Changing a nanobody against shikimate kinase, step by step

The target is a bacterial shikimate kinase, an enzyme of the pathway that leads to the aromatic amino acids. The site is a largely helical surface where leucines lie among polar side chains, and the binder is a nanobody. All structures and binding outcomes here come from computation, and none has been measured.

Target sequence: MSLKYKRITLIGMSGVGKTTFGKELAKQESYTFIDTDLLIEKQLHSKIKPYIKKYGEKNFKALEENTILNLPIDEHTIISTGGSVIYSENAMNYLKKESTIVYLKDSLKNIKNRIKDFNKRGLIMGNHDSLESLYNERRKYYENYADITINYPDFFSISKILHTITSHLS

Starting nanobody: EVQLVESGGGLVQPGGSLTLSCAASGSKFLIYWMAWYRQAPGKKRELVAGIGFGGITVYADSVKGRFTISRDNAKNSVYLQMNSLRAEDTAVYYCAVLESDPDFDVHWGQGTLVTVSS

Computed backbone of the complex, before any changes:
Amino acid sequence: MSLKYKRITLIGMSGVGKTTFGKELAKQESYTFIDTDLLIEKQLHSKIKPYIKKYGEKNFKALEENTILNLPIDEHTIISTGGSVIYSENAMNYLKKESTIVYLKDSLKNIKNRIKDFNKRGLIMGNHDSLESLYNERRKYYENYADITINYPDFFSISKILHTITSHLS
Amino acid sequence: EVQLVESGGGLVQPGGSLTLSCAASGSKFLIYWMAWYRQAPGKKRELVAGIGFGGITVYADSVKGRFTISRDNAKNSVYLQMNSLRAEDTAVYYCAVLESDPDFDVHWGQGTLVTVSS
């Protein structure tokens, strides 16, 4: 019937569908949906990728952290985060205090298929020069912060993945 | 229906100070974010400073240490204290607010001109 958790934060790699599934889950359950990347873009009056190009990844991480620390997290809210949020300890501690952290986990193969040109998506690579290297490092952080890890089924279907997520959170 | 009234712009010499003010009225929701943006001739509008409802601030690197943003939640007002002004601070300054509704609706002021010139 209703979700078990009143305040939910979705974490995971770009390409796992945090925004897509988070928005649909929120609609299904009558929750408010917040996309932190969209909120940052509204605050900047700019897209994230041009901002990172002009001001660097360090400045983006600081902005992302400040945006999240200012975020009022009300009951019946689902929050989708950027893939690199796990590198901000302050932001993650706030989100963990105020909500249930849900890691949406998919295989590297499936993520590669959805992210054909990751340089154009504003993906923050840091010191990594491949998606595989980034995926392996970030998985450790996501698993460490997560209260709940949801493994996607072997084949991809939007309805099946949404059902899996709903089942874990009901 | 949110209306923003900006004031405090004008002509000032380098090294001088100005205070910009912006008052919001007609909001149906809590005002989550209040901010100042600026647009110099031939440039894109950029964030100068912003402040969330809880008081956490963000500053552009170019104004850190010289500008201070503050807000008065009772008046739904935001202020920008601009000190040590430089010629490159010359711009039209825009107030903007984000309401706490699910879409984070953005409302813009009309702009107030700041000119820093000898």

Residues are numbered sequentially along each chain, not by an antibody scheme. Each step is made on, and compared with, the best design so far, called the parent sequence.

The first step is Y32→E in CDR1. The tyrosine rests against target L39, N70 and P72 and hydrogen-bonds to the backbone of target T67. Predicted affinity declines from that of the parent sequence, and the change is dropped. The variant cannot be placed reliably on the target, so its contacts are unknown. A charged side chain probably suits the leucine and proline surface poorly.

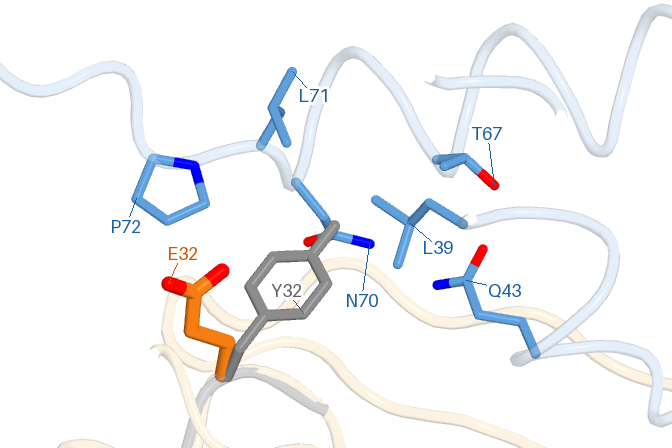
Y32→E is laid onto the parent sequence's pose near target L39, T67, N70 and P72, with the old side chain gray, the new one orange and target residues blue. Only one of the repeated predictions is pictured each time, with dashes for its possible hydrogen bonds; only those that persist from model to model count as bonds in the text.

Y32→L replaces the same tyrosine with a nonpolar side chain. With this change, the computed affinity for the target falls, so Y32 stays. Again no dependable pose emerges. Hydrophobicity alone seems insufficient here, and the ring's reach or its hydroxyl may matter.

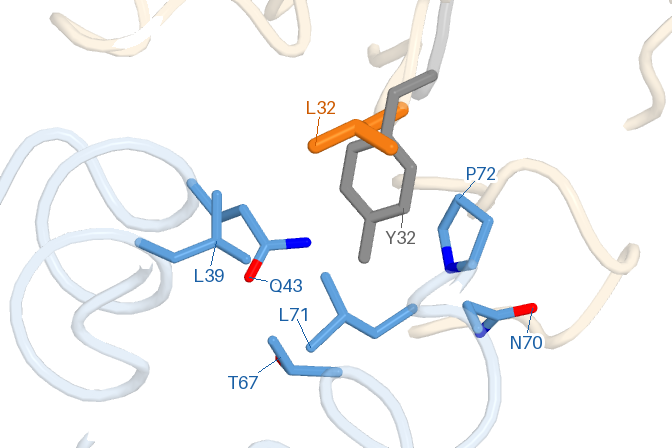
Y32→L is shown with target L39, T67, N70 and P72.

In CDR2, I56→S alters a residue that lies against target L69 and N70 and bonds to N70 through its own backbone. The predicted outcome is no real change in binding, and the parent sequence is retained. Serine only grazes target N66 and N70. The contacts do not explain why this thinner interface costs so little.

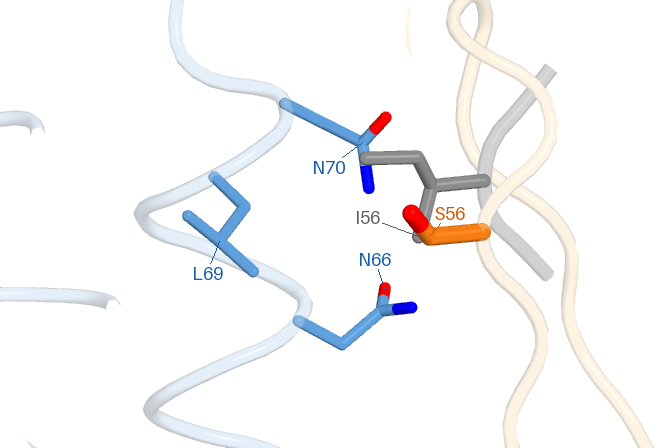
I56→S is shown with target N66, L69 and N70.

The next step pairs I56→S with V58→E, where the valine sits against target L63 and N66. Put simply, the pair is predicted to make the binder stick less tightly, and it is discarded. There is no trustworthy pose to inspect. Since I56→S alone is neutral, suspicion falls on the glutamate, perhaps because a carboxylate beside target L63 must shed water without gaining a charged partner.

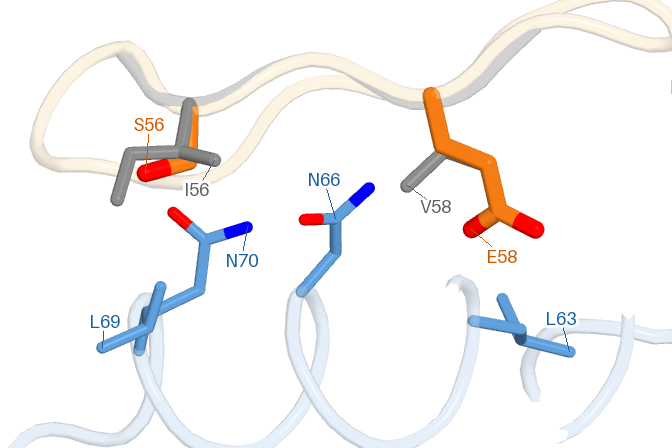
V58→E and I56→S are laid onto the parent sequence's pose near target L63, N66, L69 and N70.

T57→A trims a CDR2 residue that only brushes target N66. This binder should, by prediction, bind more avidly than the parent sequence, so A57 is carried forward. Alanine brushes N66 just as lightly, leaving the gain unexplained by contacts. A smaller side chain may let the loop settle more comfortably.

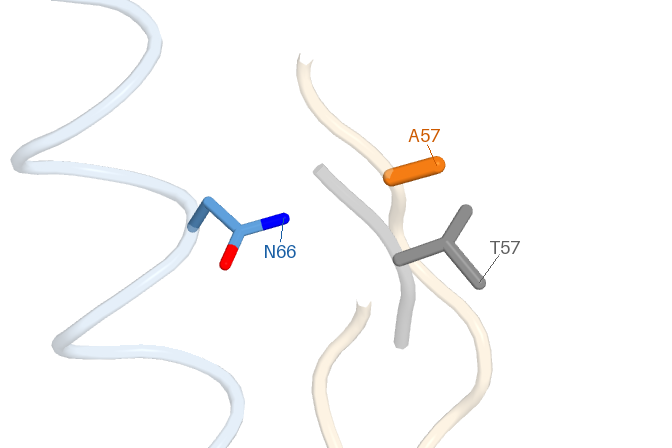
T57→A is shown with target N66.

In CDR3, L98→I swaps one isomer for another where the leucine scarcely reaches target L39, K42 and Q43. Binding rises sharply, per the model, and I98 joins the parent sequence. The isoleucine now presses against those same residues. As size and hydrophobicity hardly differ, shape is the likely cause: isoleucine branches at the beta carbon, next to the backbone, which may fit this spot better or steady the base of the loop.

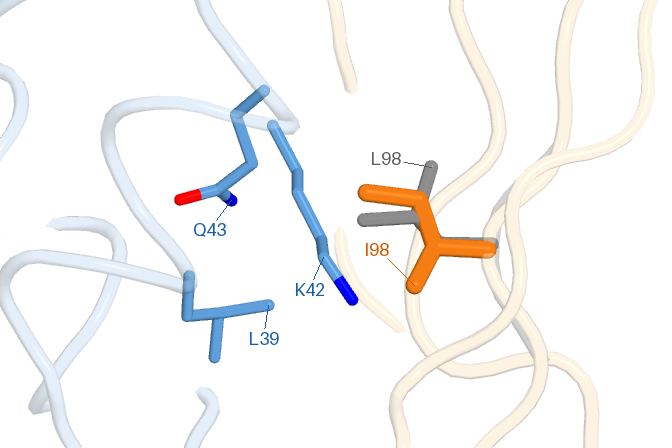
L98→I is shown with target L39, K42 and Q43.

P102→I and V106→F come together in CDR3. The proline makes glancing contact with target F33, and the valine leans on target K42. Predicted affinity shows a large decline from the parent sequence, and neither change is kept. The variant has no reliable placement. Losing proline may loosen the loop, or phenylalanine may crowd the lysine, but the effects cannot be separated.

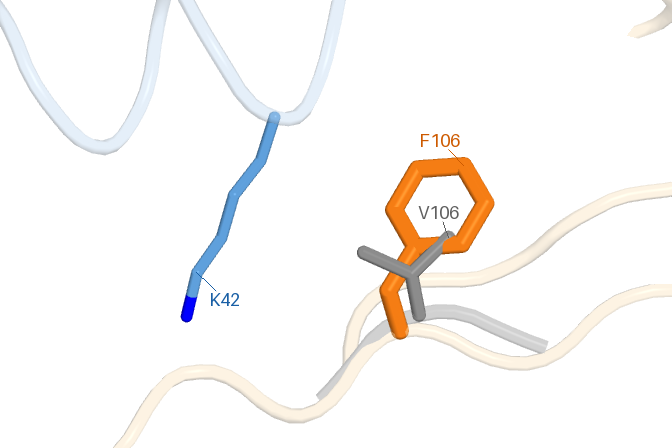
V106→F is shown with target K42.

The next step combines W33→H, I98→Y and D103→Y. Binder W33 lies against target Q43, binder I98 against target L39, K42 and Q43, and the backbone of binder D103 bonds to target K42. With these changes, modelled affinity falls steeply, and the parent sequence stands. No convincing pose is found. Tyrosine may be too large for the space isoleucine fills, although either of the other changes could be responsible.

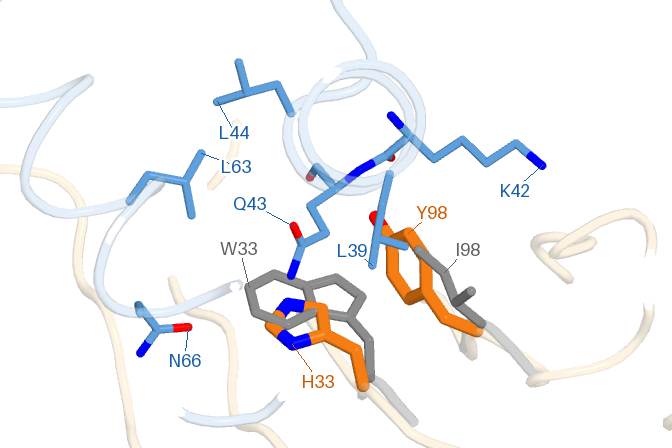
I98→Y and W33→H are laid onto the parent sequence's pose near target L39, K42, Q43 and L44.

G52→S is made alongside F104→P. The glycine just reaches target N70, while the phenylalanine covers target I34 and L39 and makes a backbone hydrogen bond to target K42. The outcome is a large predicted loss of binding, and both changes are set aside. The pose is too uncertain to read. Proline offers less nonpolar surface and restricts the backbone, which could disturb the bond to K42, but serine might also crowd CDR2.

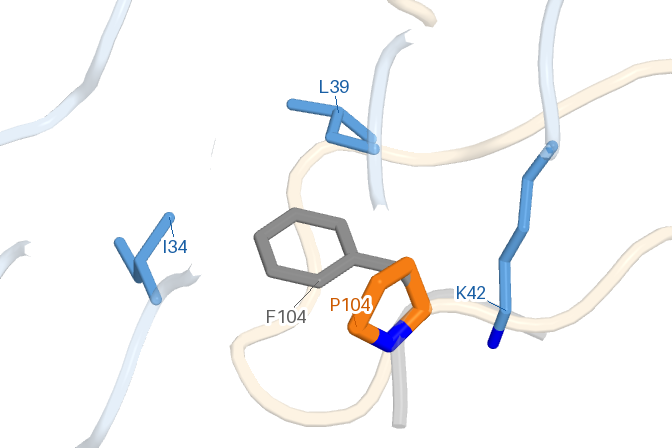
F104→P is shown with target I34, L39 and K42.

G54→A, D101→G and F104→L follow as a group. The backbone of binder G54 bonds to target N70, binder D101 has no lasting contact, and binder F104 meets target I34, L39 and K42 as before. Put simply, the binder is expected to stick more tightly, and all three changes are carried forward.

A54 keeps its backbone bond and now also nestles against target N70, while G101 has no consistent contact either. L104 fits against target L38, L39 and K42 with its backbone bond intact. Elsewhere, binder F53 gains contact with target P72, binder Y32 loses its bond to target T67 and its packing against N70, and binder E46 loses its bond to target Y55. Added nonpolar contact may outweigh the lost bonds, but no single change can be credited.

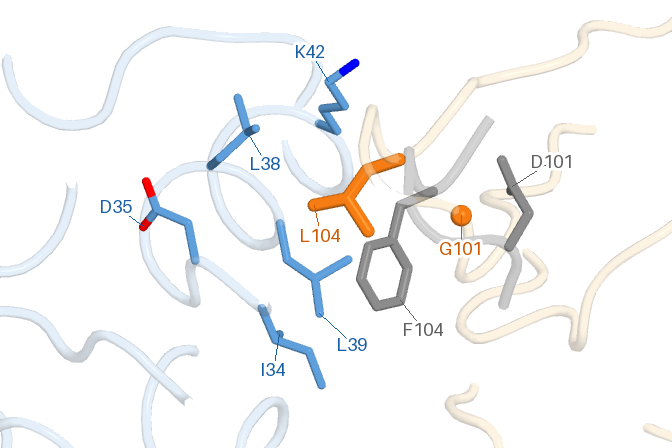
F104→L and D101→G are shown with target I34, L38, L39 and K42.

Next come A54→H and V58→T. The alanine touches and bonds to target N70, and the valine now rests on target L63. The variant is predicted to bind more avidly than the parent sequence, and takes its place. H54 keeps the N70 contacts, reaches target P72 and hydrogen-bonds to the backbone of target L69. T58 still meets target L63 and adds a bond to target N66, while binder I56 trades a backbone bond to N66 for packing against it. Both new side chains offer a polar group without giving up packing, which plausibly suits this mixed surface, though their shares of the gain are unknown.

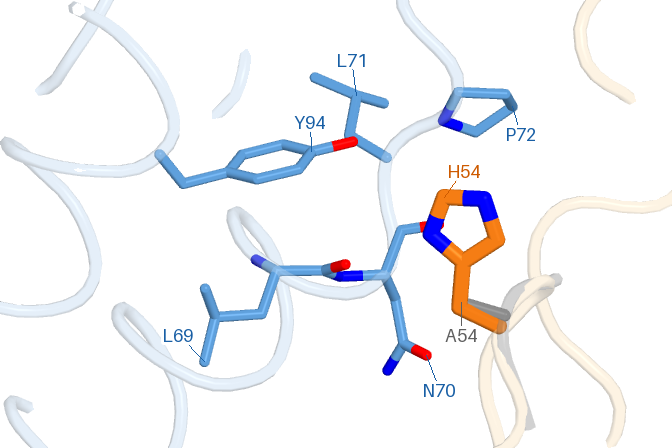
A54→H is shown with target L69, N70, L71 and P72.

W33→N, H54→M and V106→E are then made together. Binder W33 contacts target Q43, binder H54 engages target L69, N70 and P72, and binder V106 lies along target K42. Binding drops heavily, per the model, so the changes are rejected. No pose is secure enough to give new contacts. The loss of either ring could matter, and placing a glutamate near the lysine is evidently not enough to rescue this combination.

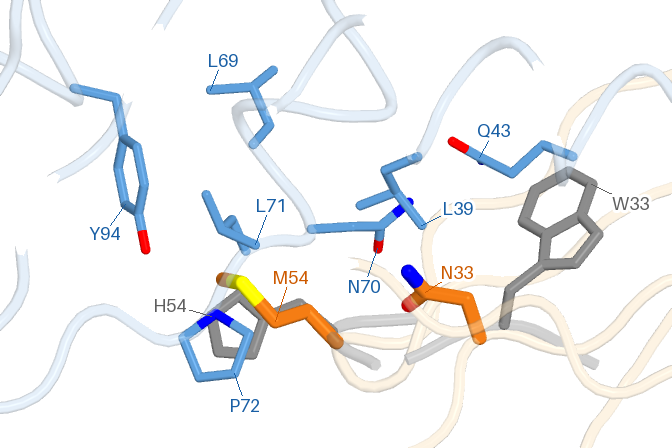
H54→M and W33→N are laid onto the parent sequence's pose near target Q43, L69, N70 and P72.

Another step brings W33→Y, A57→Q and D105→H. The tryptophan rests on target Q43, the alanine's backbone by now bonds to target N66, and the aspartate skims target K42. Computed affinity declines, and the parent sequence is unchanged. Y33 and Q57 preserve the old contacts, but H105 makes no stable one. Binder T58 loses its bond to target N66, binder D103 loses its backbone bond to target K42, and binder H54 shifts its bond from the backbone of target L69 to that of L71. The cost may therefore lie in small rearrangements of neighboring residues.

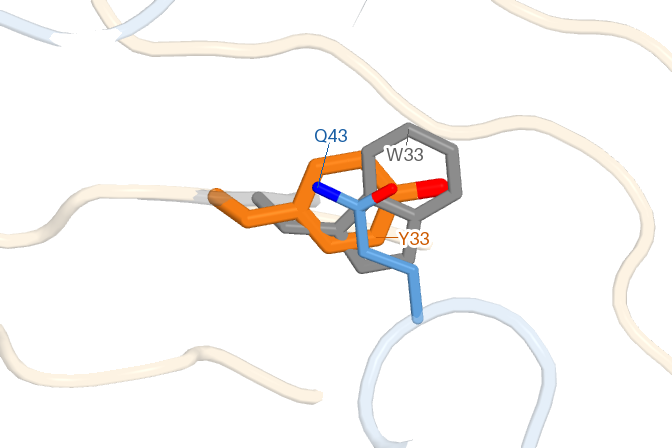
W33→Y is shown with target Q43.

I98→V shortens the side chain that presses on target L39, K42 and Q43. With this change, predicted affinity stays about where it was, and I98 is retained. Valine packs only against K42, and binder D103 and L104 lose their backbone bonds to that lysine. Valine shares isoleucine's beta branch and leucine does not, which suggests that branching matters more here than the extent of contact.

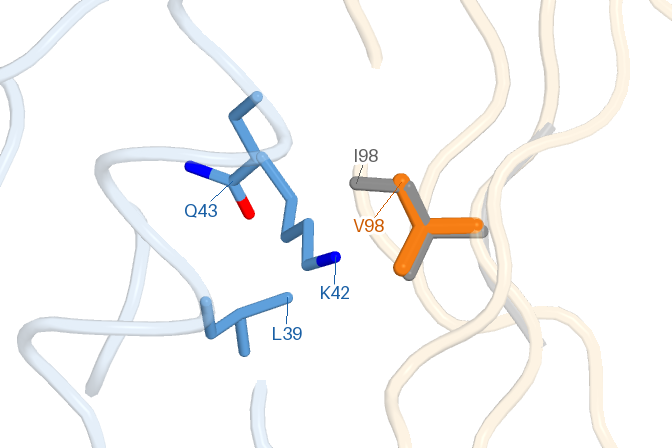
I98→V is shown with target L39, K42 and Q43.

F53→H is paired with I56→S. The phenylalanine lies on target P72, and the isoleucine spans target N66, L69 and N70, with a backbone bond to N70. The computed outcome is a large loss of binding, and the pair is dropped. H53 only skims target N70, S56 barely reaches target N66 and N70, and binder H54 loses its contact with target P72. The earlier tolerance of I56→S points toward F53→H, but the parent sequence has since changed, and removing both hydrophobic side chains may be what hurts.

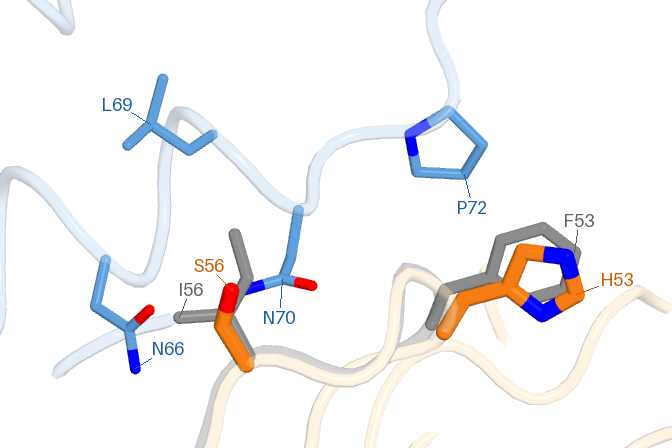
I56→S and F53→H are shown with target N66, L69, N70 and P72.

L104→F restores the starting residue where leucine meets target L38, L39 and K42 and bonds to K42 through its backbone. Put simply, the binder is predicted to stick much as before, and L104 stays. Phenylalanine covers target I34, L38 and L39 but gives up K42, apparently an even trade. This hints that the earlier group containing F104→L owes its gain more to G54→A or D101→G.

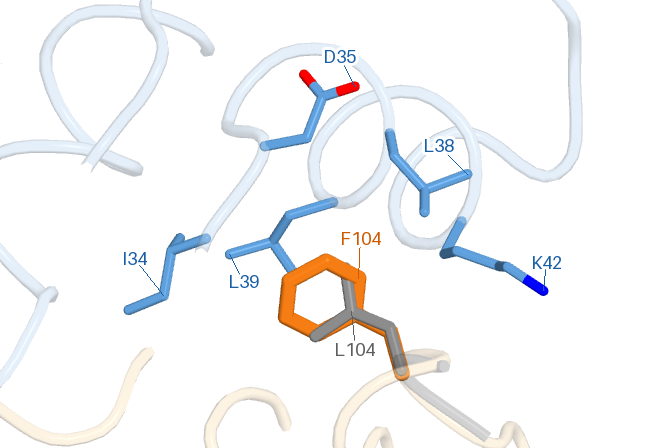
L104→F is shown with target I34, L38, L39 and K42.

The best design overall carries G54→H, T57→A, V58→T, L98→I, D101→G and F104→L. It is predicted to bind far better than the starting nanobody, and its interface is modelled with confidence.

Final sequence: EVQLVESGGGLVQPGGSLTLSCAASGSKFLIYWMAWYRQAPGKKRELVAGIGFHGIATYADSVKGRFTISRDNAKNSVYLQMNSLRAEDTAVYYCAVIESGPDLDVHWGQGTLVTVSS

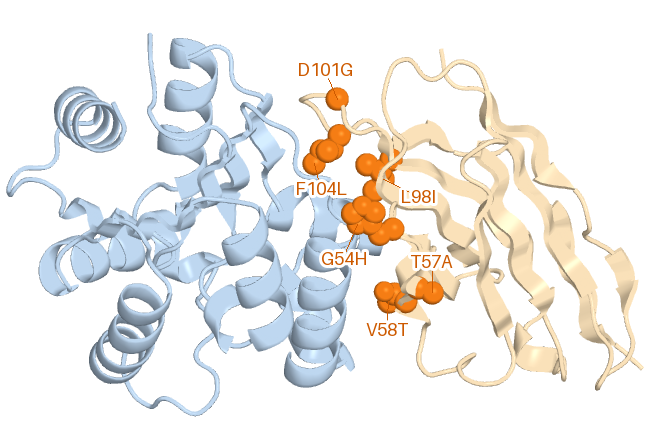
The whole final complex is shown with the target pale blue, the binder pale orange and the side chains that differ from the start as orange spheres.

Against target L38, L39, K42 and Q43, the predictions favor well-shaped hydrophobic side chains in CDR3: beta-branched isoleucine or valine at binder position 98, and leucine or phenylalanine at 104. In CDR1 they prefer tyrosine at 32 to glutamate or leucine. Framework residues Y37, R45 and W108 gather around target H45, and binder D61 bonds to target N59, though no step tests them.

Along target L63 to P72, the predictions favor a CDR2 that mixes packing with uncharged hydrogen bonding: alanine at 57, histidine at 54 together with threonine at 58, and hydrophobic support from binder F53 and I56. They disfavor making 53 and 56 polar together, and probably a negative charge at 58. Combinations that replace binder W33, P102 or V106, or put tyrosine at 98 or proline at 104, also fare poorly, so the predictions favor avoiding them, although none of those changes is tested alone.